The target is Carrier domain-containing protein.

Target sequence: MSEQPTRHQLSDWLREFIGVHLDVPAEEVALDLPLGSLGVDSATTLVLAADLTALLRREIRPAEIFEHPSIEKLAAHLTSPVTQEAAA

Starting binder sequence: SKDMEEIYSLIDDIFDLVEQILEKIKEKGDPKLDKLYEDVKFAKKDFRNEVDDFFEENDEGNVSEDIAEEEVKKLKRRKKAIKKLLEKLEN

In silico complex, binder last:
């Protein structure tokens, strides 16, 4: 029983988050563009970090988001075995 | 213009909300929030720099009606995000 989302589930979650922020449908949110290019500002990044912390049950810092700055890169990073085990 | 008046109002609102967040974190006294406190201070400094840059562009005559309208939209999104963060601290 997985308590963590899959990469696909997290990508969908991130698209929904950003779509709500931008007032566009999630399917219109590009997976490969930098979050800043999509219009995600530093304040929204703080909310994202807090929501990811709650979702993943481990601390997600804004710096971690900045280092993996597209939905596909961030989802891959946050669901990688190394990242998940390091947080434990 | 109407957009510029709204821009001034939104900037004031955002700084006021950021100060409320910083005060709420201090009131809680929870060490788990120390890193959030620093992150909020960084975001405040980042926003102040953006505000300064915007007014420099405006003083140079580089803020068209379209740019002002887009700035209103960006500030509204930022204010919405800041309100969400404050709501999380009130729970």

All structures and binding effects described here are computed predictions, not measurements.

Problem: The starting binder is our first working design. What does D39Y, in its second helix, do?

Solution: The substitution is predicted to weaken binding and is dropped. Binder Asp39 rests against target Leu46 and Pro62 and forms a salt bridge with target Arg61. Tyrosine keeps the first two contacts, and binder Leu85 gains one with target Val47, but the bridge disappears, probably costing more than is gained.

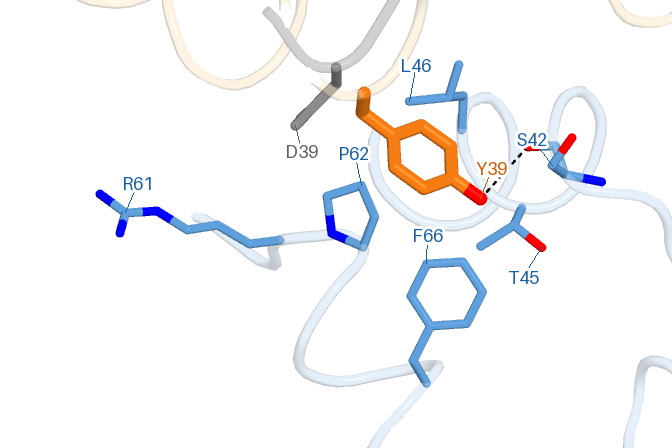
D39Y is shown with target Ser42, Thr45, Leu46, Arg61, Pro62 and Phe66, with the old side chain gray, the new one orange and target residues blue. Dashes in these pictures mark polar contacts in a single prediction; the text counts only contacts that most of the models share.

Problem: How does a charge reversal in helix 2, D46K, fare?

Solution: The modelled interaction gets much weaker, so the working design stands. Binder Asp46 hydrogen-bonds to target Ser42, whereas the mutant has no reliable bound position. Lysine is longer and cannot accept a hydrogen bond, which likely makes it a poor partner for that serine.

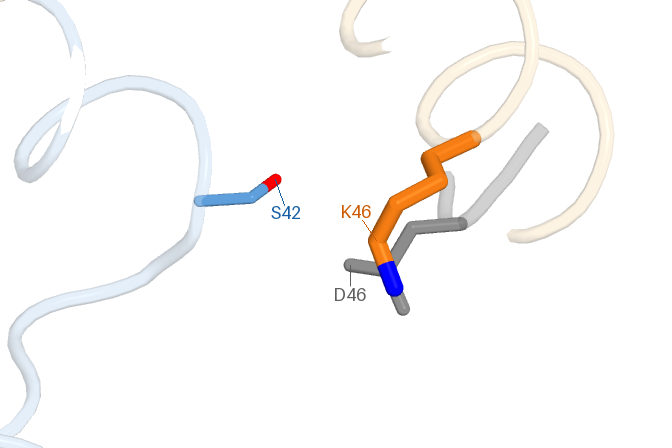
D46K is shown with target Ser42.

Problem: What follows from R77G in the binder's third helix?

Solution: This mutant is computed to be highly unfavorable and is discarded. Binder Arg77 lies against target His21 and Leu22. Glycine has no side chain to cover them, a plausible reason why the complex can no longer be modelled with confidence.

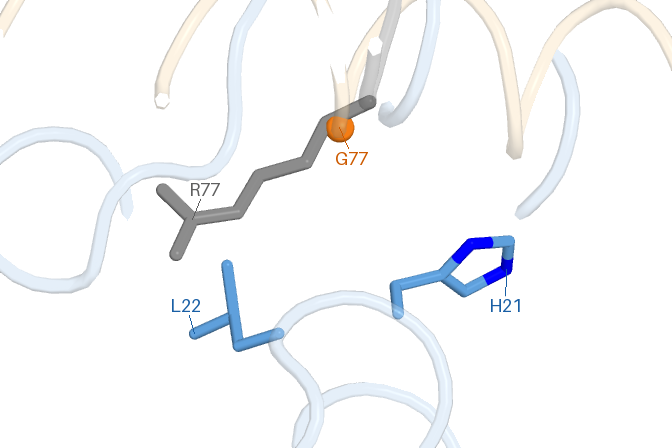
R77G is shown with target His21 and Leu22.

Problem: And what about shortening the next binder residue with R78A?

Solution: Predicted binding weakens sharply, and the arginine stays. Binder Arg78 touches target Asp41 and hydrogen-bonds to target Ser42. The mutant's placement is uncertain, presumably because alanine offers neither the reach nor the polar tip that this site uses.

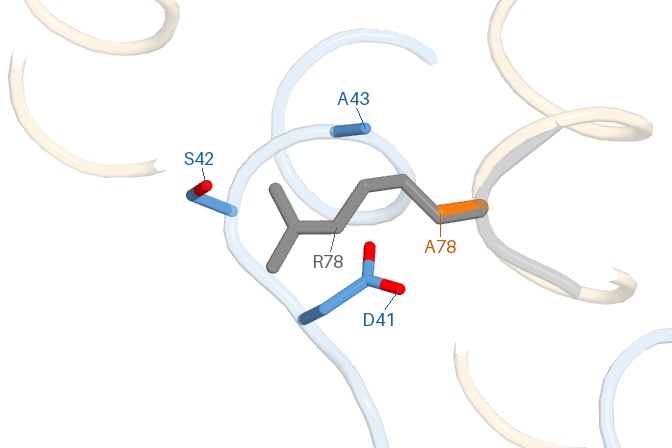
R78A, laid onto the earlier design's pose, is shown with target Asp41, Ser42 and Ala43.

Problem: What is the effect of K74N, a turn earlier in helix 3?

Solution: It is predicted to weaken binding greatly and is not kept. Binder Lys74 only grazes target Asp41, yet the asparagine mutant finds no dependable docking arrangement. So marginal a contact does not explain the size of the loss.

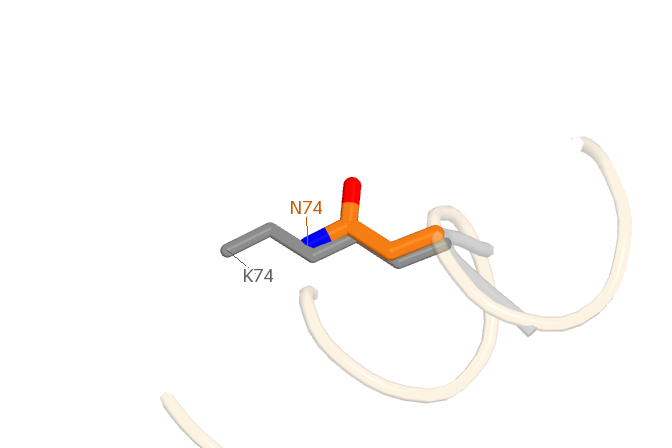
K74N is shown with no target residue close enough to be drawn.

Problem: How does D39N, which keeps the shape of a helix 2 side chain but removes its charge, compare?

Solution: The modelled interaction becomes far weaker, so binder Asp39 remains. Asparagine cannot form the salt bridge to target Arg61, and the mutant's binding geometry is unresolved. Together with D39Y, this suggests that the negative charge matters, although the contacts do not explain why asparagine fares worse than tyrosine.

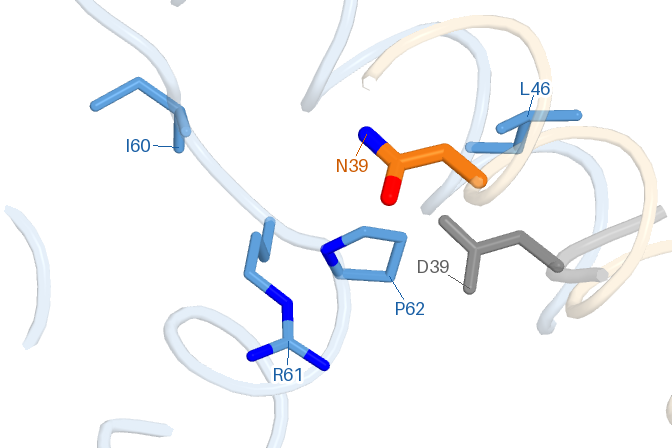
D39N is shown with target Leu46, Ile60, Arg61 and Pro62.

Problem: What happens when K35W puts a large aromatic side chain in helix 2?

Solution: The substitution is computed to be very unfavorable and is set aside. Binder Lys35 forms a salt bridge with target Glu59 while lying against the like-charged target Arg61. Tryptophan yields no trustworthy complex, perhaps because a bulky, neutral ring suits this charged loop poorly.

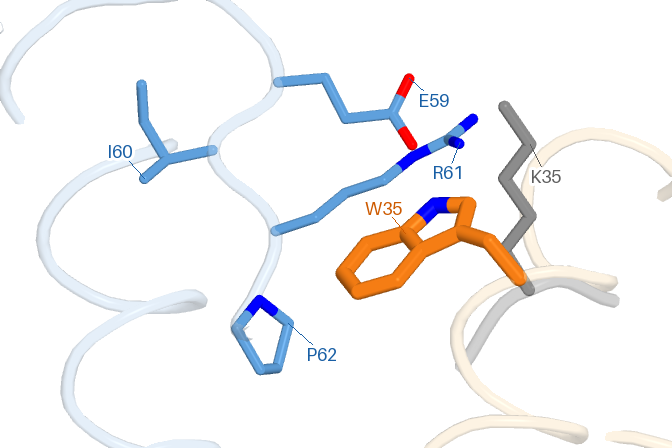
K35W is shown with target Glu59, Ile60, Arg61 and Pro62.

Problem: What does enlarging a helix 3 residue with A81L do?

Solution: Binding is predicted to weaken substantially, leaving the working design unchanged. Binder Ala81 sits against target Ala43 and Thr44. The mutant cannot be placed with any certainty, which suggests that leucine is too large where these helices meet.

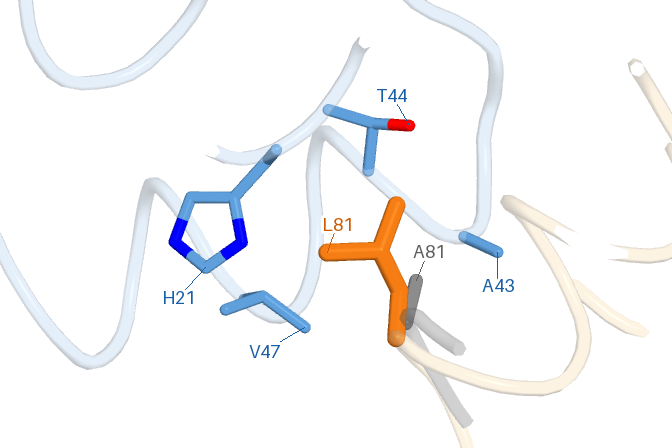
A81L is shown with target His21, Ala43, Thr44 and Val47.

Problem: How does I82Y, at the neighboring binder position, turn out?

Solution: It is predicted to strengthen binding, and this mutant becomes the working design. Binder Tyr82 contacts target Ala43 just as isoleucine does, while binder Asp39 loses contact with target Leu46. These contacts do not account for the gain.

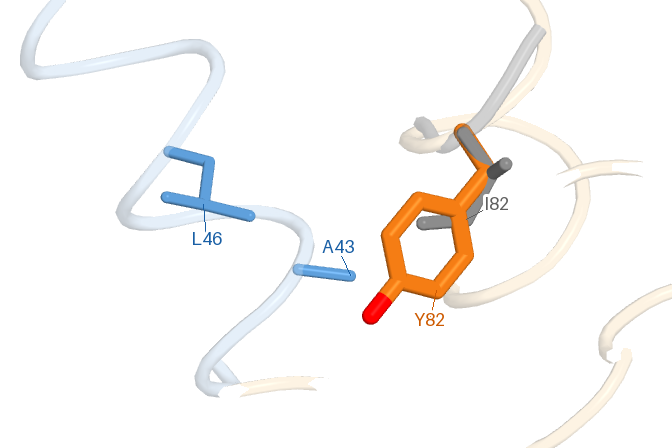
I82Y is shown with target Ala43 and Leu46.

Problem: With binder Tyr82 in place, what does R77A do in helix 3?

Solution: The modelled interaction gets much weaker, and the substitution is dropped. As with glycine, no convincing bound arrangement emerges. Alanine favors helices, so the shared problem is probably the loss of binder Arg77's long side chain against target His21 and Leu22, rather than backbone flexibility alone.

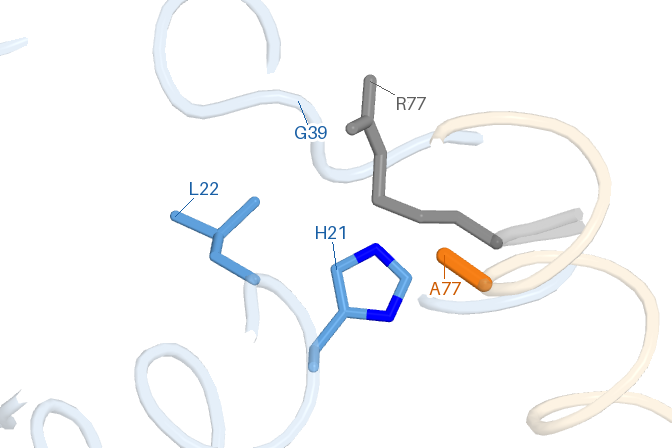
R77A is shown with target His21, Leu22 and Gly39.

Problem: What comes of exchanging one aromatic residue for another with F42W in helix 2?

Solution: The substitution is computed to be favorable and joins Tyr82 in the working design. Binder Phe42 has no consistent contact with the target, but tryptophan reaches target Ser42 and Phe66. Binder Asp46 also settles against that serine. The larger ring appears to span a gap that phenylalanine leaves open.

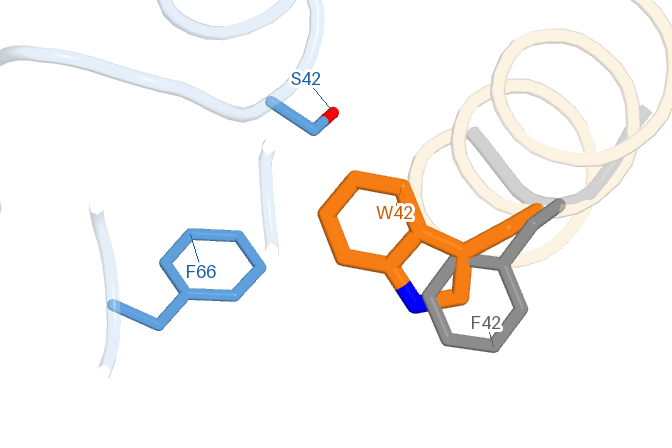
F42W is shown with target Ser42 and Phe66.

Problem: How does A43V, next along binder helix 2, affect the working design?

Solution: It is predicted to weaken binding severely and is discarded. Binder Ala43 touches target Leu46, and valine adds contacts with target Ser42 and Ala43. However, binder Trp42 and Asp46 both lose their close fit against target Ser42. The branched side chain may wedge its neighbors away, so extra contacts need not mean a better fit.

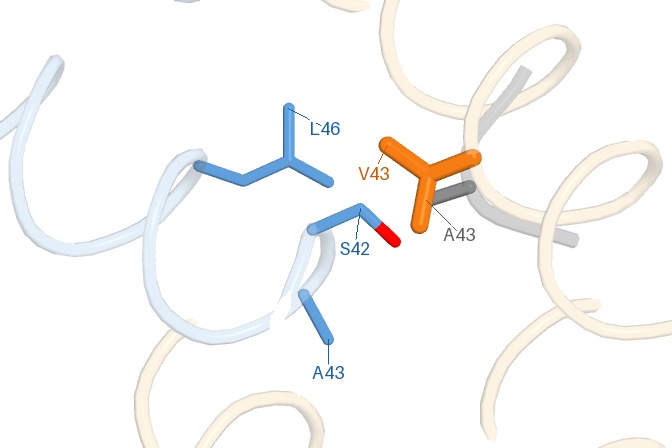
A43V is shown with target Ser42, Ala43 and Leu46.

Problem: What does a small polar residue do in helix 3, as in A81T?

Solution: Computed binding is far weaker, so binder Ala81 stays. Threonine retains the contact with target Ala43, but binder Lys80 loses a hydrogen bond to the backbone of target Val20, and binder Lys84 parts from target Val47. Considered alongside A81L, this points to a space too tight for even modest extra bulk.

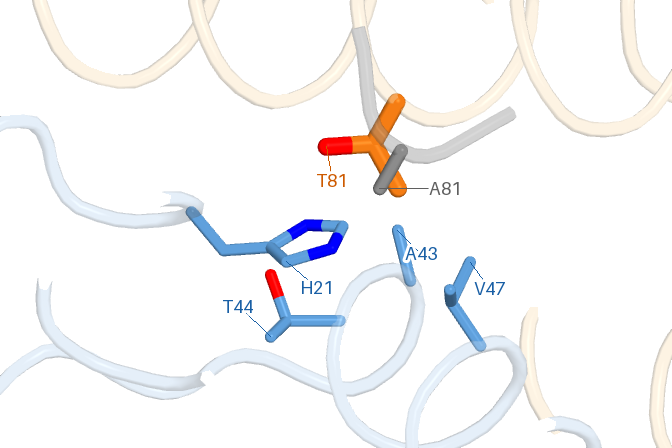
A81T is shown with target His21, Ala43, Thr44 and Val47.

Problem: What if Y82Q replaces an aromatic ring in helix 3 with a flexible amide?

Solution: Predicted binding is essentially unchanged, and the working design keeps Tyr82. Glutamine still touches target Ala43, while binder Ala43 gains a contact with target Ser42 and binder Arg78 gains one with target Ala43. An aromatic ring therefore seems unnecessary here.

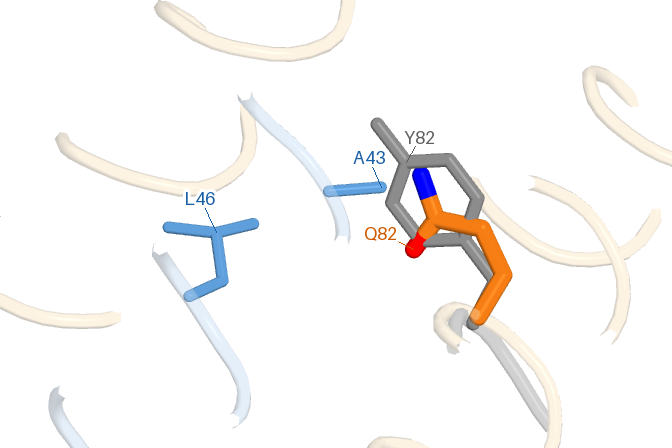
Y82Q is shown with target Ala43 and Leu46.

Problem: How does the charge reversal K35D in helix 2 fare?

Solution: The modelled interaction gets stronger, and the substitution is carried forward. In the current working design, binder Lys35 lies against the like-charged target Arg61 and no longer bridges to target Glu59. Aspartate touches both and forms a salt bridge with Arg61. That pairing seems to outweigh both its proximity to the negative Glu59 and the loss of binder Lys80's hydrogen bond to the target Val20 backbone.

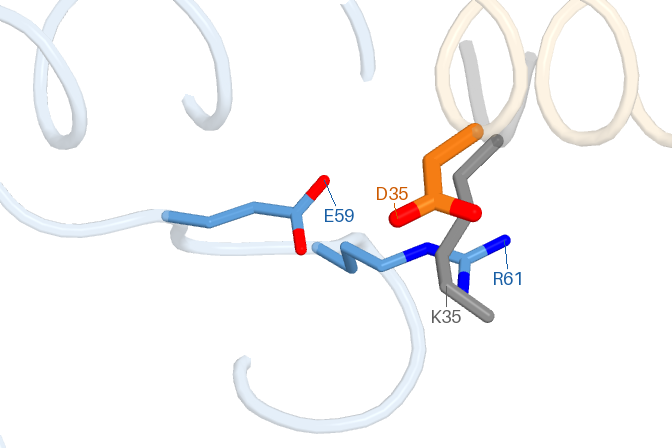
K35D is shown with target Glu59 and Arg61.

Problem: What does K80H do in the binder's third helix?

Solution: The substitution is computed to be roughly neutral and is not adopted. Binder Lys80 now only brushes target Val20 and Asp23, and histidine makes no lasting contact with the target. This peripheral side chain apparently contributes little.

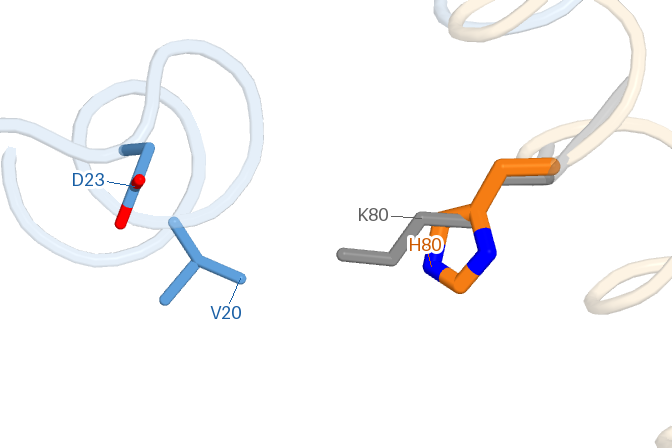
K80H is shown with target Val20 and Asp23.

The best design overall carries K35D, F42W and I82Y. It is predicted to bind far more strongly than the starting binder, and its interface is modelled with confidence.

Final binder sequence: SKDMEEIYSLIDDIFDLVEQILEKIKEKGDPKLDDLYEDVKWAKKDFRNEVDDFFEENDEGNVSEDIAEEEVKKLKRRKKAYKKLLEKLEN

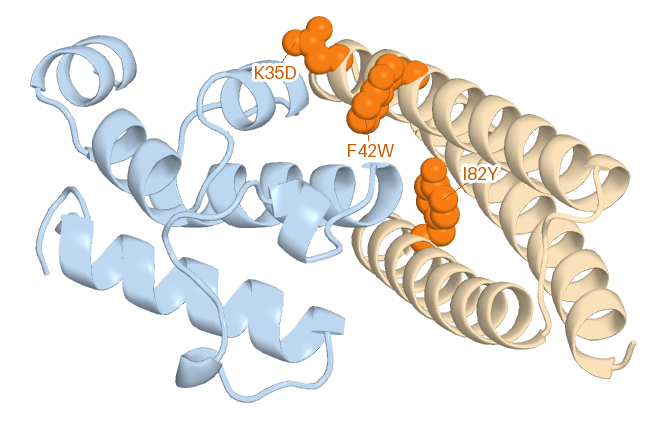
The whole final complex is shown with the target pale blue, the binder pale orange and the side chains that differ from the start as orange spheres.

On binder helix 2, the predictions favor negative charges at positions 35 and 39, both paired with target Arg61. They also favor tryptophan at 42, against target Ser42, Pro62 and Phe66, a small alanine at 43 beside target Leu46, and aspartate at 46 to hydrogen-bond with target Ser42.

On binder helix 3, they favor Arg77 across target His21 and Leu22, Arg78 for a salt bridge to target Asp41 and a hydrogen bond to target Ser42, and a small alanine at 81 against target Ala43. Tyrosine and glutamine serve about equally at 82. Binder Lys84, Leu85 and Lys88 meet target Val47, Leu46 and Asp51, respectively, although no substitution tests them.

The predictions argue against enlarging binder Ala43 or Ala81, shortening Arg77 or Arg78, neutralizing Asp39, reversing the charge of Asp46, or placing tryptophan at 35. They also favor keeping binder Lys74 over asparagine, even though it hardly meets the target.